Student: The target is a bacterial oxidoreductase, with the sequence MNLSGNTILITGGTSGIGLELARQFLAAGNTVLVTGRSEARLAEARNAFPALHTFVCDQSDPASIASACATISQRFPSLNVLINNAGIGLKLNLNETDRPLPDLENEIRTNLIGPIQLINQLLPVLKRQQSATIVNVTSGLAFVPLALKPIYSATKAAMHSYTQSLRAQLRHSSVKVVELAPPAIDTAFNKGQEDMNSAMLMDVAKFGRAALRGLRKGQDEVLPGASRLIRFIGRINPRAVLRRSDAEQMGRQ
The starting minibinder is MTIKERIELLKRLVDGDDEGNDVRIFMMLAQLLYNKDVTDEQEDEALRIFGKFVRNYYRRRRER

Folding the sequences together gives this model.
Amino acid sequence: MNLSGNTILITGGTSGIGLELARQFLAAGNTVLVTGRSEARLAEARNAFPALHTFVCDQSDPASIASACATISQRFPSLNVLINNAGIGLKLNLNETDRPLPDLENEIRTNLIGPIQLINQLLPVLKRQQSATIVNVTSGLAFVPLALKPIYSATKAAMHSYTQSLRAQLRHSSVKVVELAPPAIDTAFNKGQEDMNSAMLMDVAKFGRAALRGLRKGQDEVLPGASRLIRFIGRINPRAVLRRSDAEQMGRQ
Amino acid sequence: MTIKERIELLKRLVDGDDEGNDVRIFMMLAQLLYNKDVTDEQEDEALRIFGKFVRNYYRRRRER
């Protein structure tokens, strides 16, 4: 895709990967729209990057998504890039029977159902463009699940599969479909994970530069850093990584 | 070894296409890709070399 002159929507664009992508696309000469659940965090993003356009959207709420999509389509009829980045990842250890289950439905709605609704509702405006791109942000955990994040891993595997079907359906349209699969990134999303030391986290700015290079090259799957290795391992020996991850994480508890 | 020297050794090992080096090659790639001092250009080179490793790996499996 061309890295400049676009109108780009990034979901979950107020922190972490989403905010860094917003920063780099702004610097490359684009109109950038971000969504988030928190008006306070949207205001912070605007303060850091005054050129950002912000919209409240709770990706677990179909009515919130419908309202945001309608507003964005009306105000930005030149929207030509959708980056589905919003997500939550909850630790779940089923052996800890003294703790309440997390809100499993919310994680599935936010990570899977919400992105599908966003695509469905924004596809008409994207198809009107001479060239458009949908970027679905998955994870290395789509290829090799993490035992202590079973729902997150399942939602990213589902998004990986959905992205393949979407790409096939849209192959004759002006809409290109890209999967962007981050490795573990040094962000608040991964902070407080005792099993993950800083040497195993990719720098978020380095990730952003690699992601934009992959998008510029027109790759169907953009696999920055260690994600390329994780994708390979997921094809040849998924059990070896699962066993190591279990031992490292469960043994510390 | 420097990062440049590691990449050159990695390229030689992959070009040699010896299955006995597969685990060594994979571990060297992992160490490079997690190294914070690797430049964007060096990461791209390492990933190009990994692409050849993957092609060699699948070619050998088809020939078995």
All structures and binding effects here come from evaluating modelled interfaces, not from measurement.

The first candidate is L33W+T39W. Binder L33 rests against target G225 and L229, while T39 grazes target K206. What happens?

Tutor: A large loss is predicted, with no reliable bound structure. Tryptophan may be too bulky at either site.

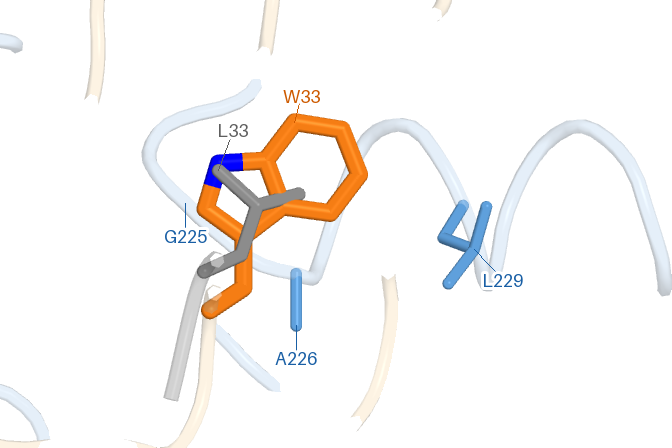
Binder change L33W beside target G225, A226 and L229, with the old side chain gray, the new one orange and target residues blue. Here and below, any dashes link polar atoms that lie close in one sampled model; a bond that most other predictions lack is treated as absent in the text.

Student: What about K36S+V54Y? Loop residue K36 has no lasting contact, and V54 touches target F232.

Tutor: The pair is strongly disfavored by the calculation. The binder cannot be placed confidently, so the cause is unclear.

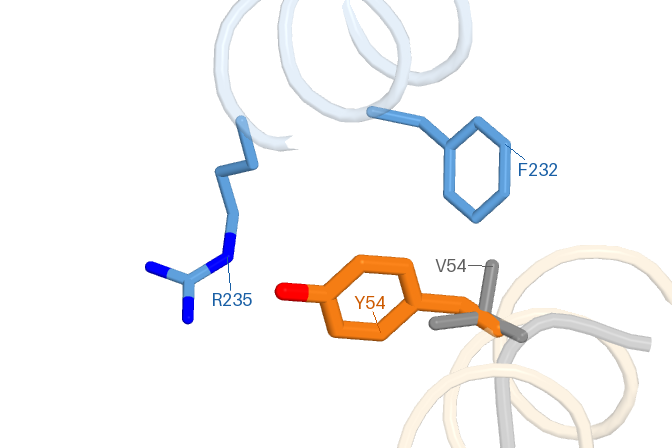
V54Y near target F232 and R235.

Student: And L29F+G51D? L29, in binder helix 2, meets target L229; G51, in helix 3, has no regular partner.

Tutor: This is predicted to be beneficial and becomes the template, the design that further changes build on. F29 still meets L229, and D51 forms a salt bridge with target R228. The charge pairing could help, as could the larger hydrophobic side chain.

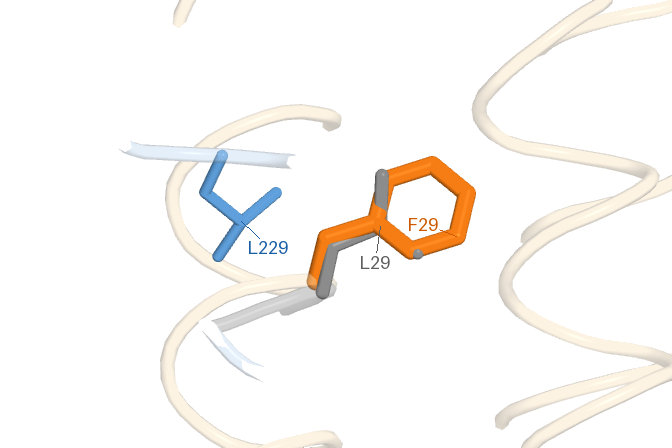
L29F beside target L229.

Student: How does F26I fare? F26 lies against target L229, F232 and I233.

Tutor: Computed binding goes down. I26 keeps only F232, and binder L33 shifts from target L229 to G225. Isoleucine probably cannot span this hydrophobic patch as the ring does.

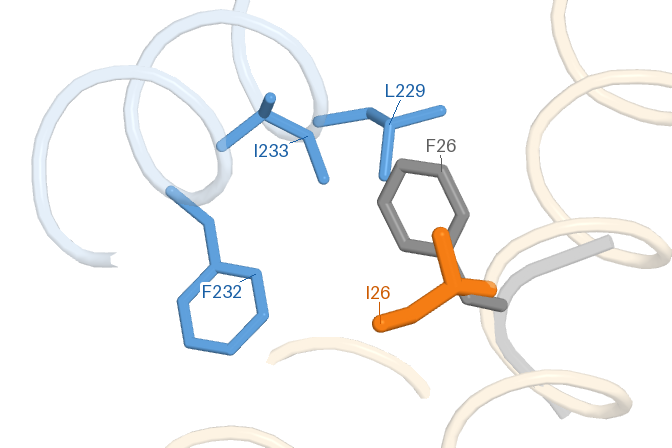
F26I with target L229, F232 and I233.

Student: Next is L33M+D51Y. L33 touches target L229, and D51 pairs with target R228.

Tutor: That is predicted to be highly deleterious, and no dependable complex emerges. Tyrosine cannot supply the salt bridge, but methionine may share responsibility.

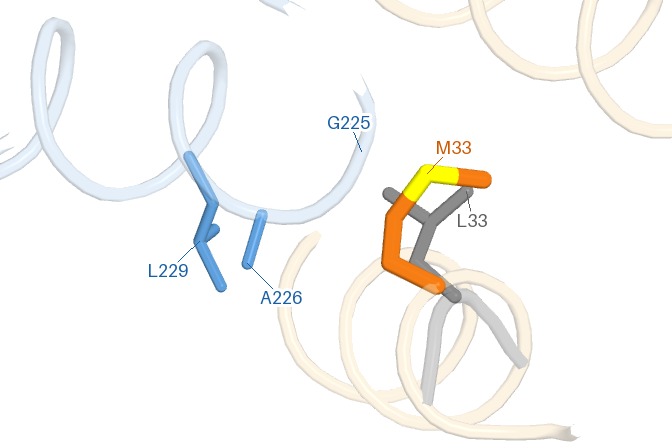
L33M near target G225, A226 and L229.

Student: And F50L, where the ring contacts target R228, L229 and F232?

Tutor: It brings a predicted loss. L50 no longer reaches F232; binder F26 also loses F232, and L33 loses L229. The ring seems to support its neighbors' packing too.

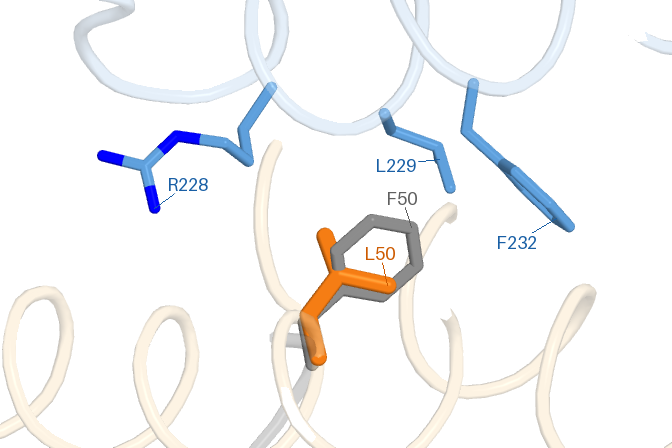
F50L with target R228, L229 and F232.

Student: What does L47W do? L47 leans on target R228.

Tutor: Computed binding falls sharply. W47 adds target G225 and L229, but binder D40 loses its salt bridge to target R213, and V38 its backbone hydrogen bond to target K206. The bulky ring may displace the binder, so extra contact need not help.

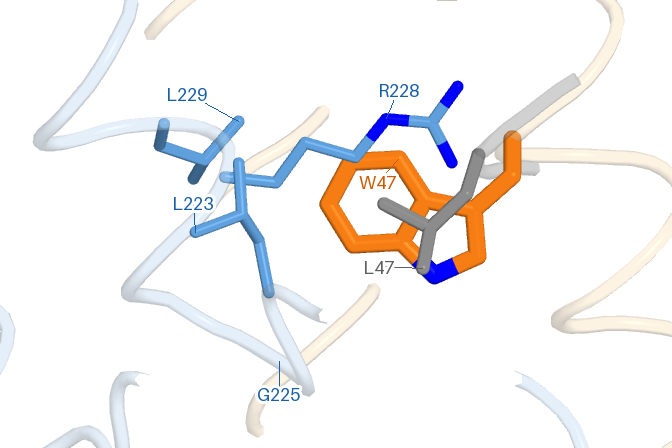
L47W among target L223, G225, R228 and L229.

Student: Take A30L+Y34W+D44R+L47P. On the target, A30 brushes L229, Y34 touches M200 and A226, D44 pairs with R213, and L47 meets R228.

Tutor: The calculation heavily disfavors it. L30 settles against L229, and W34 adds target A199, L201 and a hydrogen bond to the M200 backbone. However, R44 puts positive charge beside R213, and binder D40 and E43 lose salt bridges. Repulsion and a proline within helix 3 are plausible causes, though neither is isolated.

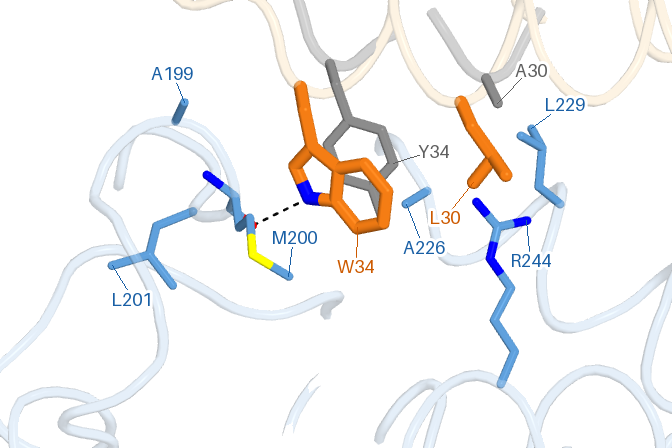
Y34W and A30L with target A199, M200, L201, A226, L229 and R244.

Student: What about Y58F? Y58 touches target F232.

Tutor: A gain is predicted, making this the template. F58 keeps F232 and adds target R235 and I236. Without its hydroxyl, the ring may sit more comfortably against nonpolar atoms.

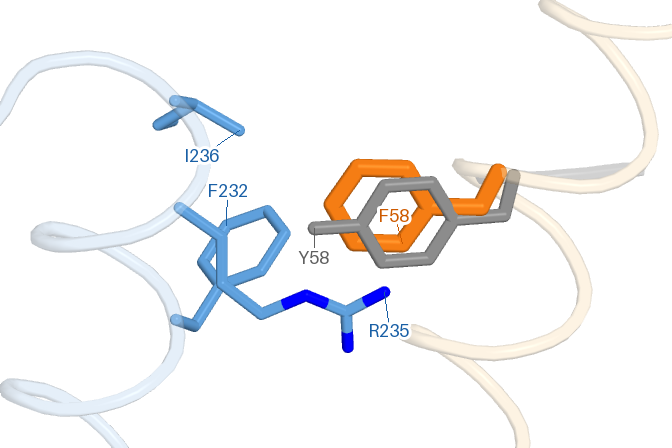
Y58F with target F232, R235 and I236.

Student: And Y57F, whose tyrosine contacts target F232 and I236?

Tutor: It is predicted to be neutral, so the template stays. F57 has the same partners, suggesting the hydroxyl matters little here.

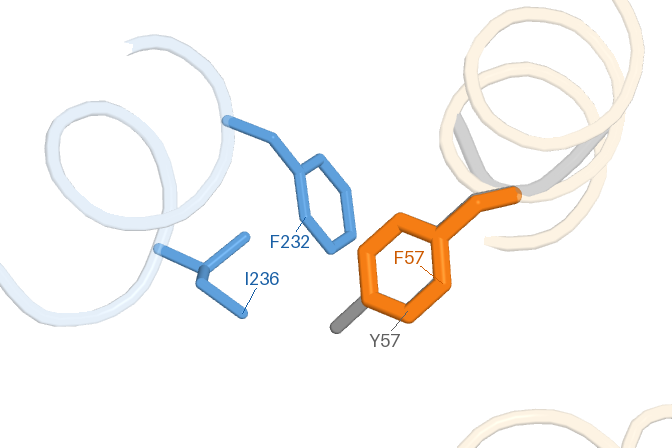
Y57F beside target F232 and I236.

Student: Then E43M+D44E? E43 pairs with target K206 and hydrogen-bonds to the target's G225 backbone. D44 now bridges to target R213 and K217.

Tutor: Computed binding drops steeply. E44 preserves its salt bridges, whereas M43 makes no consistent contact. Losing the carboxylate at 43 is the likelier cause.

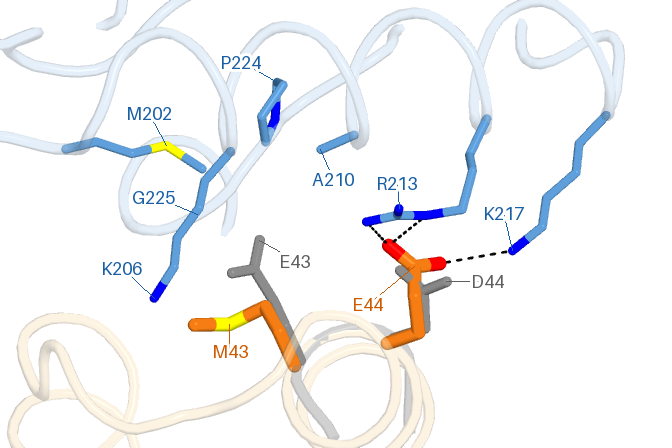
D44E and E43M with target M202, K206, A210, R213, K217, P224 and G225.

Student: Consider L33Q+D40N+F50G+F58H. On the target, L33 touches L229, D40 pairs with R209 and R213, F50 covers R228, L229 and F232, and F58 meets F232, R235 and I236.

Tutor: The predicted loss is large, with no trustworthy docked structure. Hydrophobic surface and a negative charge disappear together, so no single change can be blamed.

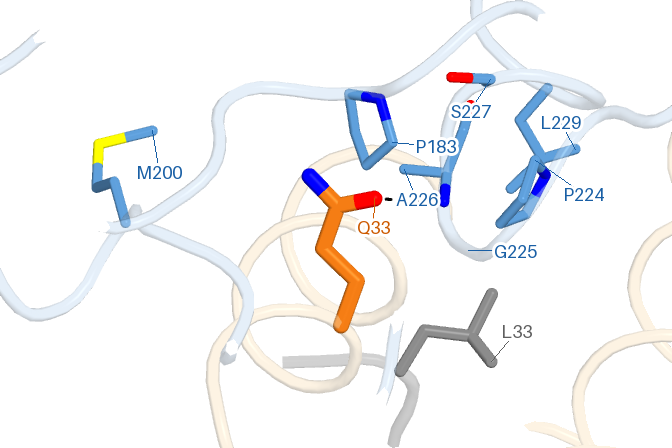
L33Q near target P183, M200, P224, G225, A226, S227 and L229.

Student: And F26Y+A30K+D40F+F58G? F26 and F58 contact the patch around target F232, A30 skims target L229, and D40 bridges to target R209 and R213.

Tutor: This is predicted to be strongly deleterious. Y26 retains its partners, and K30 reaches L229 but approaches the like-charged target R244. F40 lies against target R209, A210 and R213 without salt bridges, while G58 loses contact. Those last losses may explain much of the drop.

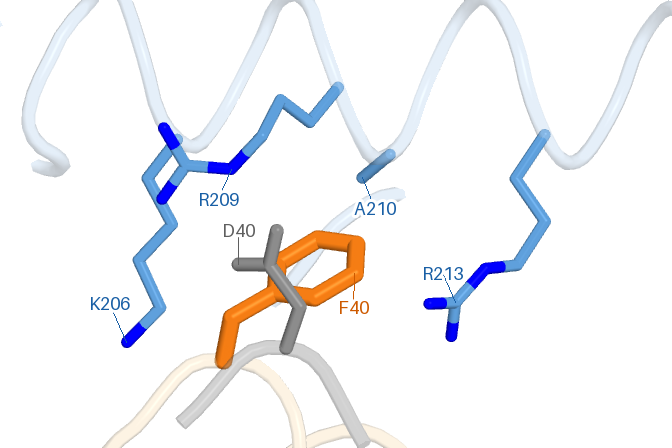
D40F with target K206, R209, A210 and R213.

Student: What of V54A, given that V54 touches target F232?

Tutor: Computed binding is essentially unchanged, and the change is not kept. Alanine still reaches F232, so a small side chain seems sufficient.

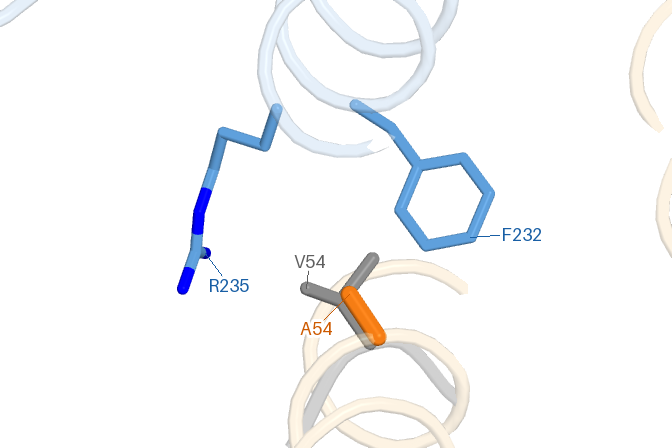
V54A near target F232 and R235.

Student: And D44E alone? D44 pairs with target R213 and K217.

Tutor: The prediction is neutral, leaving the template as it is. Both salt bridges persist, so either acid appears to serve. This also points to E43M as the problem in E43M+D44E.

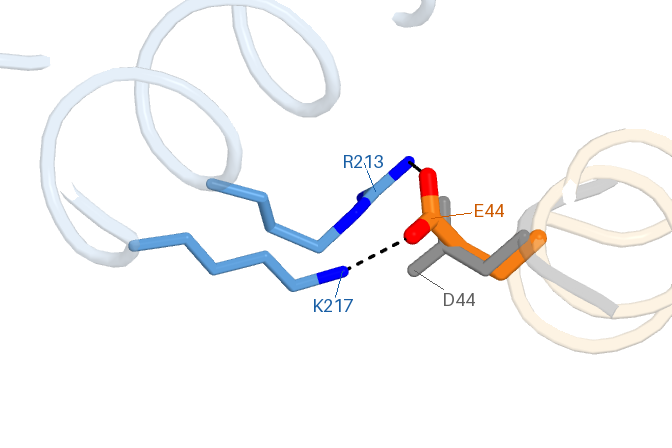
D44E with target R213 and K217.

Student: How about F26M+E43M? F26 spans target L229, F232 and I233; E43 engages target K206 and G225.

Tutor: It is strongly disfavored by the calculation. M26 holds only F232, M43 has no stable partner, and binder D44 loses target K217. Both changes echo earlier predicted losses, though their shares are unknown.

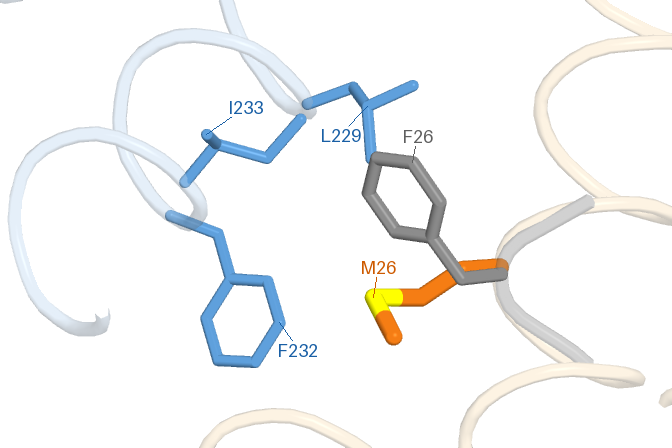
F26M with target L229, F232 and I233.

Student: And A30K+D37G+L47N+Y57F? A30 grazes target L229, loop residue D37 has no steady partner, L47 meets target R228, and Y57 contacts target F232 and I236.

Tutor: Computed binding goes up, and this becomes the template. N47 hydrogen-bonds to R228, K30 lies against L229, G37 stays out of contact, and F57 keeps its partners. Binder F29 also reaches R228, although V38 and E43 lose their bonds to target K206. Y57F alone is predicted neutral, so the gain probably involves the other changes. The new hydrogen bond is one possible contributor.

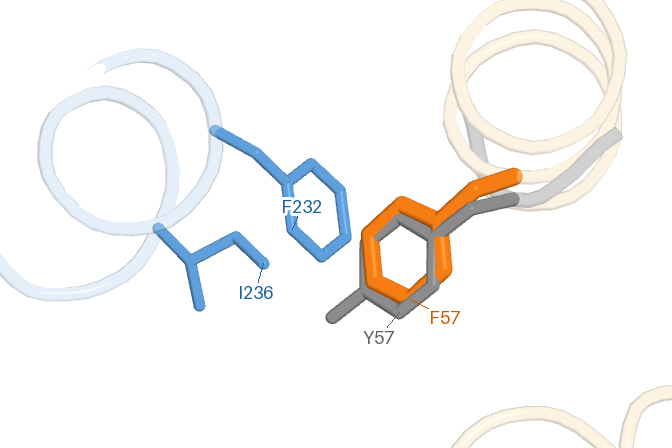
Y57F with target F232 and I236.

Student: Which design is best overall?

Tutor: That last candidate, which carries L29F+A30K+D37G+L47N+G51D+Y57F+Y58F. It has a confidently modelled interface and a large predicted gain over the start. Its sequence is MTIKERIELLKRLVDGDDEGNDVRIFMMFKQLLYNKGVTDEQEDEANRIFDKFVRNFFRRRRER

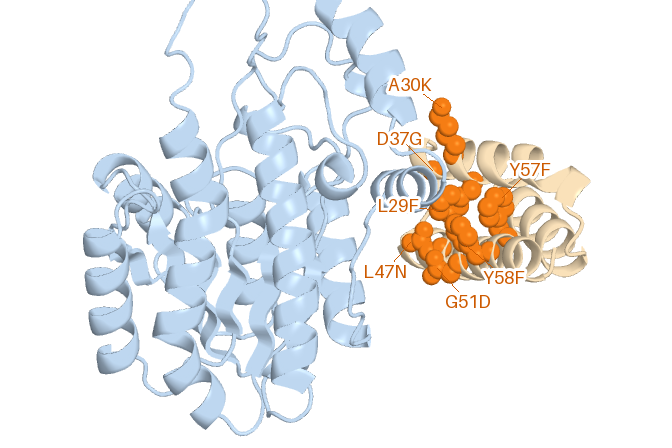
The final complex, with the target pale blue, the binder pale orange and side chains that differ from the start as orange spheres.

Student: So what does this target want from a binder?

Tutor: The predictions favor hydrophobic coverage of target L229, F232, I233 and I236. Binder positions 26 and 50 prefer phenylalanine to the aliphatic replacements tried, and 58 prefers it to tyrosine. Either ring serves at 57, and valine or alanine at 54. F29 and L33 also cover L229, though neither is tested alone.

Beside that patch, the predictions favor acids facing the target's positive charges. In the final model, binder D40 pairs with R209 and R213, E43 with R213, D44 with R213 and K217, and D51 with R228, which also hydrogen-bonds to binder N47. Glutamate serves equally at 44.

Avoid tryptophan at 47 and methionine at 43. Removing the other acids, putting proline in helix 3 and replacing L33 also look risky, but that evidence comes only from combined changes.